A binder for this site has to cover exposed hydrophobic side chains while coping with the charges scattered around them. The target, a halobacterial output domain-containing protein from Haloarcula, offers a surface made largely of loops and helices, where phenylalanine, valine and leucine lie near acidic residues and arginines. The binder was a nanobody, and a script tried mutations step by step, each time on the best design so far, the incumbent. All structures and outcomes here were computed, and none was measured in an experiment.

Target sequence: MNRKSTRTRSGERSVSATVVSAVADYKGVNEFALDRALYNVIDPDALDNLFKQSRGVVRFDYLDCIVAVNQDGVVTVSSEGDCG

Starting nanobody: QVQLVESGGGLVQAGDSLRLSCAASGRTFSDYDMGWFRQALGKEREFVAVISWNGRSTYYTDSVKGRFTISRDNAKNTVYLQMNSLKPEDTAVYYCARIGGYVSDIETILKYVDYWGQGTQVTVSS

Here is the predicted structure of the unmutated complex.
């Protein structure tokens, strides 16, 4: 696996919204027509509030992609094989 | 407070085109998905089109696919609806809407609207 796509949360957008957009962009698909909503995979409110004052990375599978999010709202999407 | 102001409505004949505009106040426009809805006399307000915050994704109700195009200009805080090949059944008040949450399930999009415009009338005569 050699491909990664990185997007940082900006403005008033939530981490969860950034994740959905990043995965849709990585897969080249329409974010309004995704096969599975994020809340079916991970709690979006928990994700949005996870890194108050701590540093770390949370990594999870979404739509056959590997998603990593850190305390700065940096979202990395990479292949779980057939992602994309 | 966010204000959405629609313009560009009017009376046209079937087959004509119109371009609706929606000017949004504030500095956070580019953080939000935006949509167009419409309400015909005696009917409930219905979804027409949505565009993602960065403009890369759009979605349309089936009755307007291929005829209407939603677009946005984040530098001007404006969202547009280009309406081509207008039909009498497109007659309605058209509303601009700001979507206050992420939308991955279009059937529930109405529950995520946090601000509505005042509406602009579009009337299409045969």
């Amino acid at each position: 696996m050699n491909r990664k796509s990185t997007r940082t949360r900006s403005g008033e957008r939530s981490v969860s919204a950034t994740v959905v957009s990043a995965v849709a962009d990585y897969k080249g698909v329409n974010e309004f027509a995704l096969d599975r909503a994020l809340y079916n995979v991970i709690d979006p409110d928990a994700l949005d509030n996870l890194f108050k004052q701590s540093r770390g990375v949370v990594r999870f599978d979404y739509l056959d992609c590997i998603v990593a999010v850190n305390q700065d709202g940096v979202v990395t999407v990479s292949s779980e094989g057939d992602c994309g | 407070q966010v204000q959405l102001v629609e313009s560009g409505g009017g009376l046209v004949q079937a087959g004509d085109s119109l371009r609706l505009s929606c000017a949004a106040s504030g500095r956070t426009f580019s953080d939000y998905d935006m949509g167009w809805f419409r309400q015909a006399l005696g009917k409930e307000r219905e979804f027409v089109a949505v565009i993602s915050w960065n403009g890369r994704s759009t979605y349309y109700t089936d009755s307007v696919k291929g005829r209407f195009t939603i677009s946005r200009d984040n530098a001007k805080n404006t969202v547009y609806l280009q309406m081509n090949s207008l039909k009498p059944e497109d007659t309605a008040v058209y509303y601009c809407a700001r979507i206050g949450g992420y939308v991955s399930d279009i059937e529930t999009i109405l529950k995520y609207v946090d601000y509505w415009g005042q509406g602009t009338q579009v009337t299409v005569s045969s």

Residues are numbered sequentially along each chain, without an antibody numbering scheme. In the starting model, the nanobody's first binding loop, CDR1, met the target's Glu12 and Arg13. CDR2 gathered around the target's Phe32, and CDR3 reached a patch that included the target's Val20, Leu38 and Pro44.

The first step changed Ser57 to Asn in CDR2, and predicted affinity increased. Serine had rested against the target's Asn30 and Phe32 and hydrogen-bonded to the backbone of Glu31. Asparagine lost that bond but lay against all three residues, so its larger polar side chain may have fitted this loop more fully. Elsewhere, the binder's Tyr59 reached the target's Ala33, and its Ser104 gained a hydrogen bond to the backbone of Leu38. This design became the incumbent.

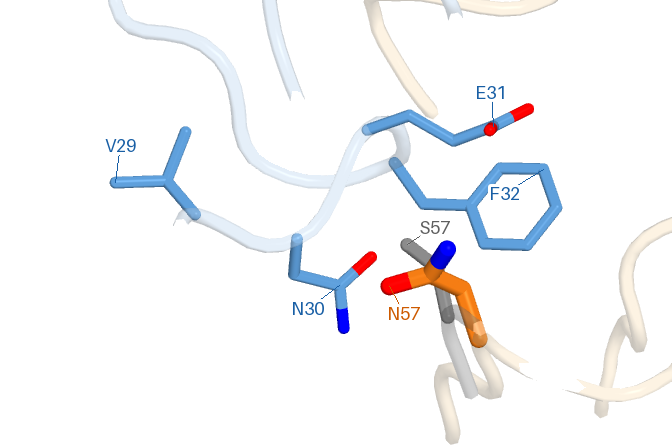
Ser57 to Asn beside the target's Asn30, Glu31 and Phe32, with the old side chain in gray, the new one in orange and target residues in blue. Each close-up shows one of several predicted models, with close polar atoms joined by dashes; the discussion ignores those that don't recur across predictions.

Next came Thr58 to Gly in CDR2 with Tyr102 to Phe in CDR3. Predicted affinity decreased, and the pair was dropped. Position 58 still bonded to the target's Asn30 through its backbone, which needs no side chain. Phenylalanine kept most of tyrosine's contacts but lost the target's Pro44 and, lacking a hydroxyl, the hydrogen bond to the backbone of Tyr39. Either that loss or the flexibility of glycine could have been responsible.

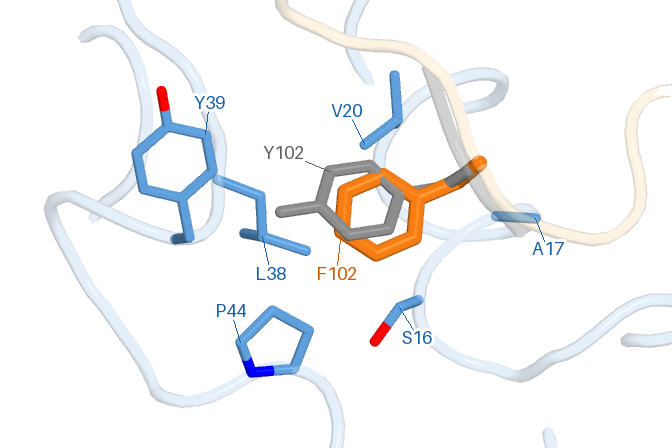
Tyr102 to Phe among the target's Ser16, Ala17, Val20, Leu38, Tyr39 and Pro44.

Changing Asp31 to Thr, Tyr32 to His and Ser104 to Ala brought a large decrease in predicted affinity. The binder's Asp31 had made hydrogen bonds with the target's Glu12 and Arg13, whereas threonine only grazed that loop. Histidine lost the bond Tyr32 had made to Glu12. Alanine settled against the target's Tyr39, without serine's bond to Leu38. Several polar links vanished together, so the cost could not be assigned to one mutation.

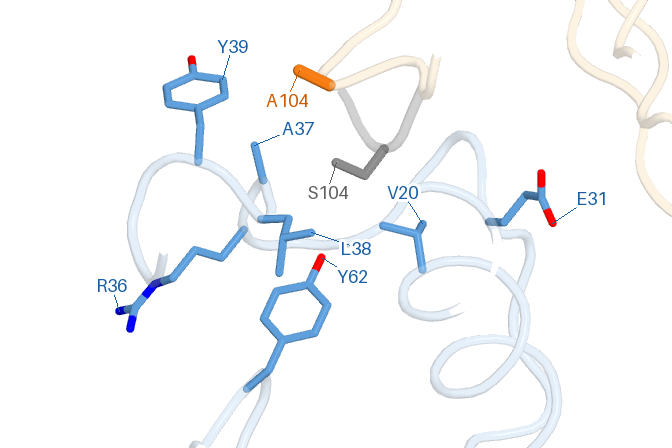
Ser104 to Ala near the target's Val20, Ala37, Leu38 and Tyr39.

The fourth step combined Asp33 to Arg, Ser104 to Tyr and Thr108 to Leu, and predicted affinity fell. The binder's Asp33 had sat between opposite charges, forming a salt bridge with the target's Arg13 while lying close to its Glu31. Arginine paired with Glu31 instead, trading one bridge for another. In CDR3, Tyr104 touched only the target's Ala37, and Leu108 lost threonine's contact with Tyr39. Relieving a charge repulsion was apparently not enough to offset the other changes.

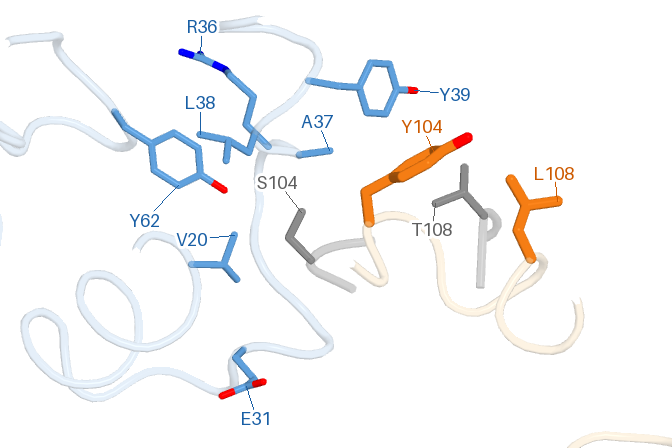
Ser104 to Tyr and Thr108 to Leu, with the target's Val20, Ala37, Leu38 and Tyr39.

With Tyr59 to Asn, Tyr102 to Phe and Asp105 to Gly, predicted affinity decreased sharply. The complex could not be modelled reliably, leaving no new contacts to read. In the incumbent, Tyr59 covered the target's Phe32 and Ala33, while Asp105 only brushed Ala37 and Tyr39. Removing an aromatic cover from Phe32 was a plausible cost, though it was not tested alone.

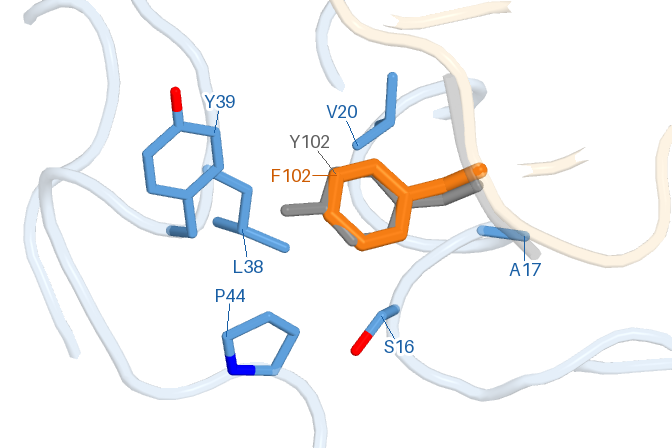
Tyr102 to Phe, shown with the target's Ala17, Val20, Leu38, Tyr39 and Pro44.

Asp31 to Glu, Asp33 to Arg and Tyr102 to Phe together also lowered predicted affinity steeply. The longer acid at position 31 shifted from the target's Glu12 toward Ser10 and Gly11. Arg33 bridged to the target's Glu31 and bonded to Ala17 and Ser21, but gave up the bridge to Arg13. Phe102 stayed on its patch without the hydrogen bond to Tyr39. With gains alongside the losses, the contacts did not readily explain so large a drop.

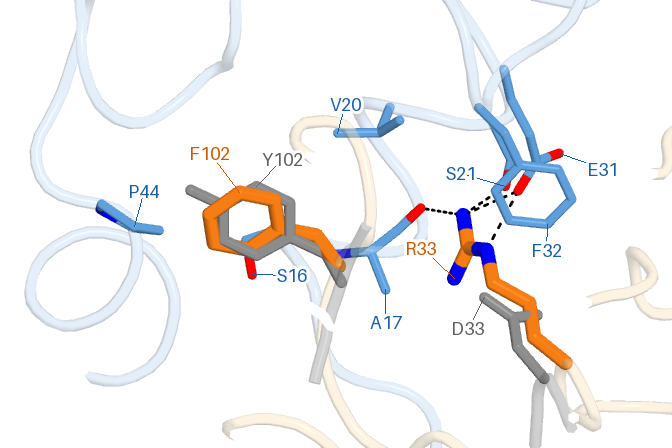
Tyr102 to Phe and Asp33 to Arg, with the target's Ala17, Val20, Ser21, Glu31 and Phe32.

The seventh step paired Asp31 to Arg with Val103 to Thr. Predicted affinity dropped a long way, and no dependable binding arrangement emerged. One mutation reversed a charge beside the target's Arg13, and the other put a hydroxyl where valine had lain against the target's Phe32. Either could have been unfavorable.

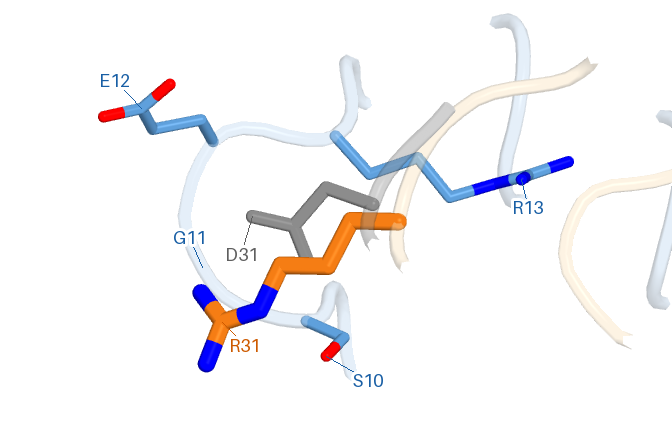
Asp31 to Arg by the target's Ser10, Gly11, Glu12 and Arg13.

A large decrease in predicted affinity followed Tyr32 to Asn, Ile51 to Phe and Ser52 to Phe. Again the nanobody's placement was uncertain. Tyr32 had bonded to the target's Glu12, which the shorter asparagine might not reach. Ser52 had sat directly against the target's Phe32, with Ile51 at the margin, so two new rings may have crowded the interface or distorted CDR2.

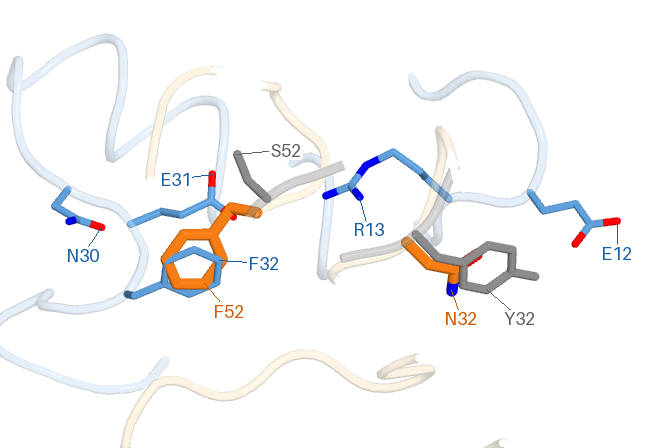
Ser52 to Phe and Tyr32 to Asn, laid onto the earlier design's pose, with the target's Glu12, Arg13, Asn30, Glu31 and Phe32.

Tyr102 to Arg, tried alone, decreased predicted affinity greatly and left no trustworthy model of the complex. Tyrosine had lain across the target's Ser16, Ala17, Val20, Leu38 and Pro44. That mostly nonpolar patch probably suited an aromatic ring better than a charged group, which is costly to remove from water.

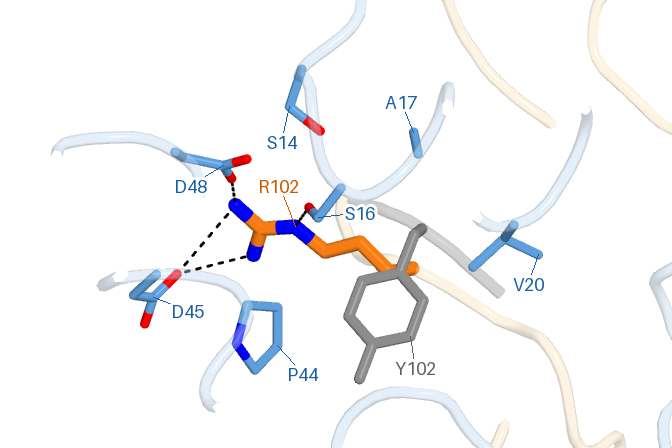
Tyr102 to Arg near the target's Ser16, Ala17, Val20, Pro44, Asp45 and Asp48.

The tenth step made Tyr32 to Phe and Tyr102 to Lys, and predicted affinity was again much lower. Without its hydroxyl, the binder's residue 32 lost its bond to the target's Glu12 and scarcely touched it. Lysine kept only the target's Ser16 and Ala17, leaving Val20, Leu38 and Pro44. This agreed with the arginine result, although two mutations shared the outcome.

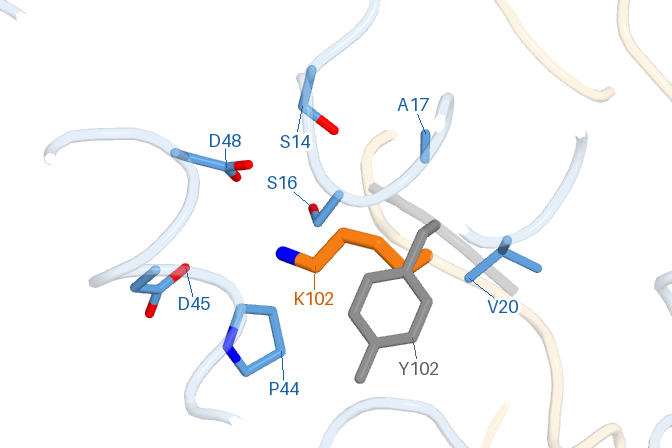
Tyr102 to Lys, with the target's Ser16, Ala17, Val20 and Pro44.

Then came Thr58 to Val, Tyr59 to Trp and Ser104 to Gly. Predicted affinity increased, and all three were carried forward. Valine preserved the backbone bond to the target's Asn30, and tryptophan covered Phe32 and Ala33 with a broader ring system. Glycine gave up serine's bond to the target's Leu38, but the neighboring Val103 now formed a backbone-to-backbone hydrogen bond with that residue. The binder's Tyr102 moved from Ser16 and Ala17 toward the target's Glu31 and Phe32. Glycine may have let CDR3 settle differently, but the gain belonged to the three mutations as a group.

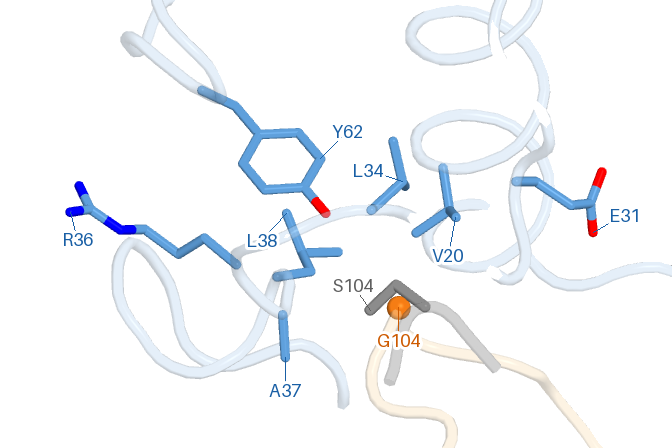
Ser104 to Gly near the target's Val20, Leu34, Arg36, Ala37, Leu38 and Tyr62.

Asp33 to Glu with Thr108 to Asn raised predicted affinity and gave a new incumbent. Glutamate kept the salt bridge to the target's Arg13, still close to Glu31, and restored a contact with Phe32 that aspartate had lost in the previous step. Its extra methylene may have let it serve both the charge and the ring. Asn108 only skimmed the target's Tyr39, where threonine no longer had a stable contact, and the binder's Asn57 gained a bond to the backbone of Glu31. Neither mutation was tested separately.

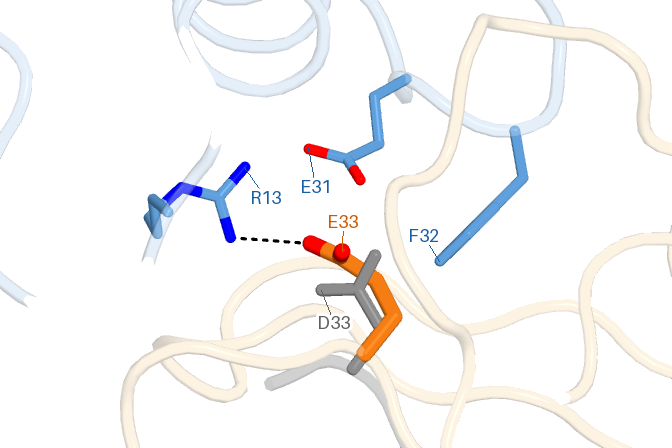
Asp33 to Glu among the target's Arg13, Glu31 and Phe32.

The thirteenth step tried Asp31 to Arg with Val58 to Thr, and predicted affinity decreased sharply. Aspartate had nestled against the target's Gly11, Glu12 and Arg13, bonding to the backbone of Glu12. Arginine kept its own backbone bond to Arg13 but otherwise touched only Ser10 and Gly11. Position 58 held the target's Asn30 as before.

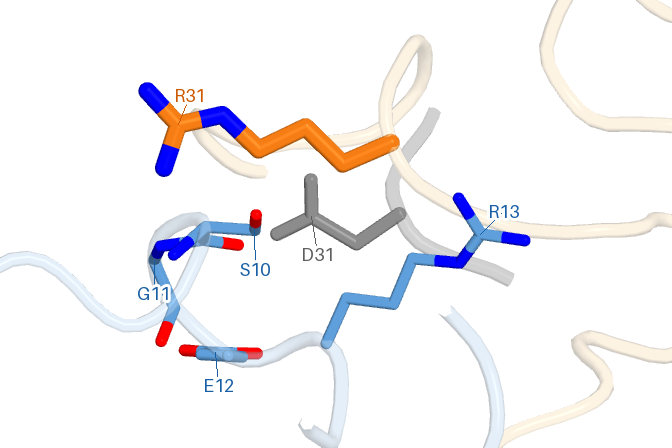
Asp31 to Arg alongside the target's loop from Ser10 to Arg13.

Asp31 to Arg by itself produced a large decrease in predicted affinity, so it needed no second mutation to do harm. Arginine touched only the target's Ser10, and the binder's Thr28 lost its hold on Glu12. A positive charge might have seemed a natural partner for Glu12, but no salt bridge formed. Aspartate's compact fit and backbone hydrogen bonds probably outweighed its closeness to another acid.

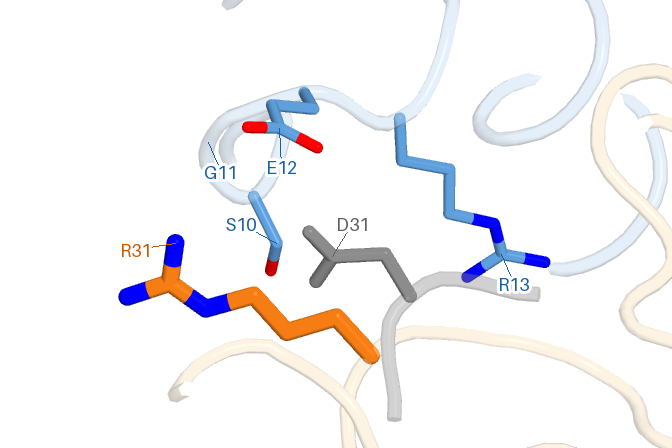
Asp31 to Arg, with the target's Ser10, Gly11, Glu12 and Arg13.

Predicted affinity also fell steeply with Asp31 to Lys. Only the backbone bond to the target's Arg13 survived at this position, and new contacts from the binder's Tyr32 did not compensate. Like arginine, lysine is long and positive, and cannot accept a hydrogen bond as aspartate does.

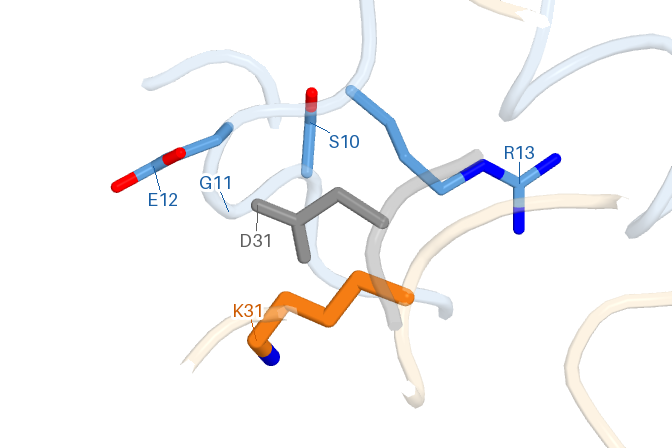
Asp31 to Lys beside the target's Gly11, Glu12 and Arg13.

Asp31 to Arg, Val58 to Thr and Trp59 to Tyr together left predicted affinity far below the incumbent's. Arginine again reached only the target's Ser10. Thr58 kept the bond to Asn30, while Tyr59 covered the target's Phe32 but not Ala33. Since arginine alone had caused a large drop, this revealed little about the two reversions.

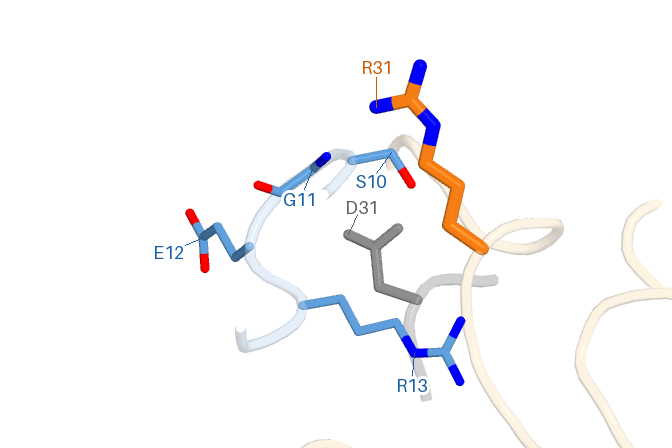
Asp31 to Arg near the target's Ser10, Gly11, Glu12 and Arg13.

Tyr32 to Asp with Arg98 to Lys decreased predicted affinity by a wide margin. Aspartate lost tyrosine's packing and hydrogen bond with the target's Glu12 and only grazed Arg13. Lysine lost the faint contact that Arg98 in CDR3 had made with Glu12, and the binder's Thr28 let go of it too. A short acid was probably a poor substitute for a hydrogen-bond donor facing glutamate.

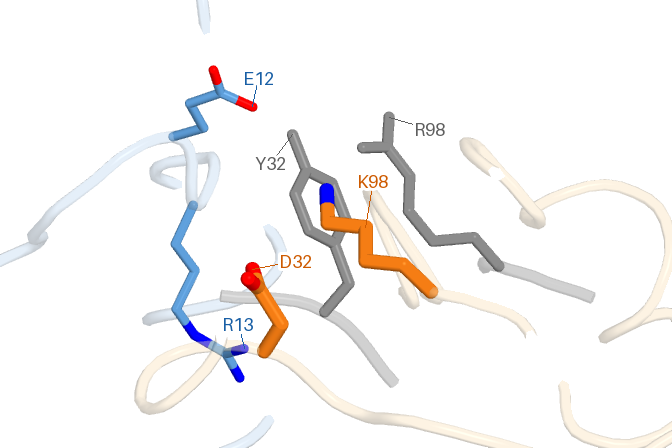
Tyr32 to Asp and Arg98 to Lys, with the target's Glu12 and Arg13.

The best design was the one from the twelfth step, carrying Asp33 to Glu, Ser57 to Asn, Thr58 to Val, Tyr59 to Trp, Ser104 to Gly and Thr108 to Asn. Its predicted affinity was far higher than the starting nanobody's, and its interface was modelled with confidence.

Final nanobody: QVQLVESGGGLVQAGDSLRLSCAASGRTFSDYEMGWFRQALGKEREFVAVISWNGRNVWYTDSVKGRFTISRDNAKNTVYLQMNSLKPEDTAVYYCARIGGYVGDIENILKYVDYWGQGTQVTVSS

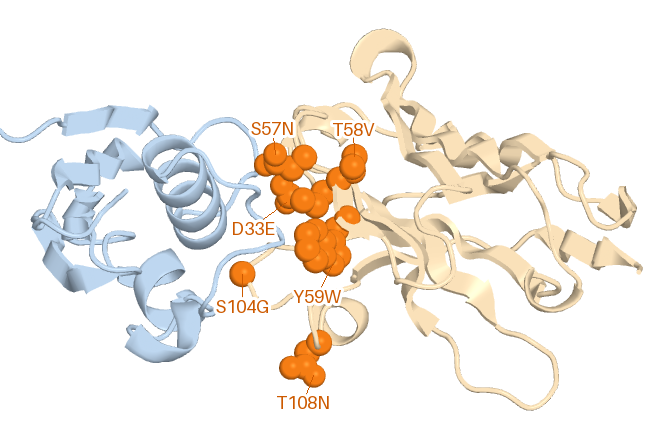
The whole final complex, with the target in pale blue, the binder in pale orange and side chains that differ from the start as orange spheres.

The predictions favor a binder that holds three parts of this target. At the target's Glu12 and Arg13, they favor a short acid at binder position 31, a tyrosine at 32 to bond with Glu12, and glutamate at 33 to bridge to Arg13. Around the target's Phe32, they favor asparagine at 57, an aromatic residue such as tryptophan at 59 and a small residue at 52, with the backbone of 58 bonded to Asn30. Toward the target's Val20 and Leu38, they favor tyrosine at 102 and a Val103 whose backbone can pair with Leu38, with glycine beside it at 104.

The clearest things to avoid, each tested alone, are arginine or lysine at binder position 31 and arginine at 102. Replacing Tyr32, putting phenylalanine at 102 or arginine at 33, and adding bulk at 52 or 104 also went with lower predicted affinity, though only in combination with other mutations.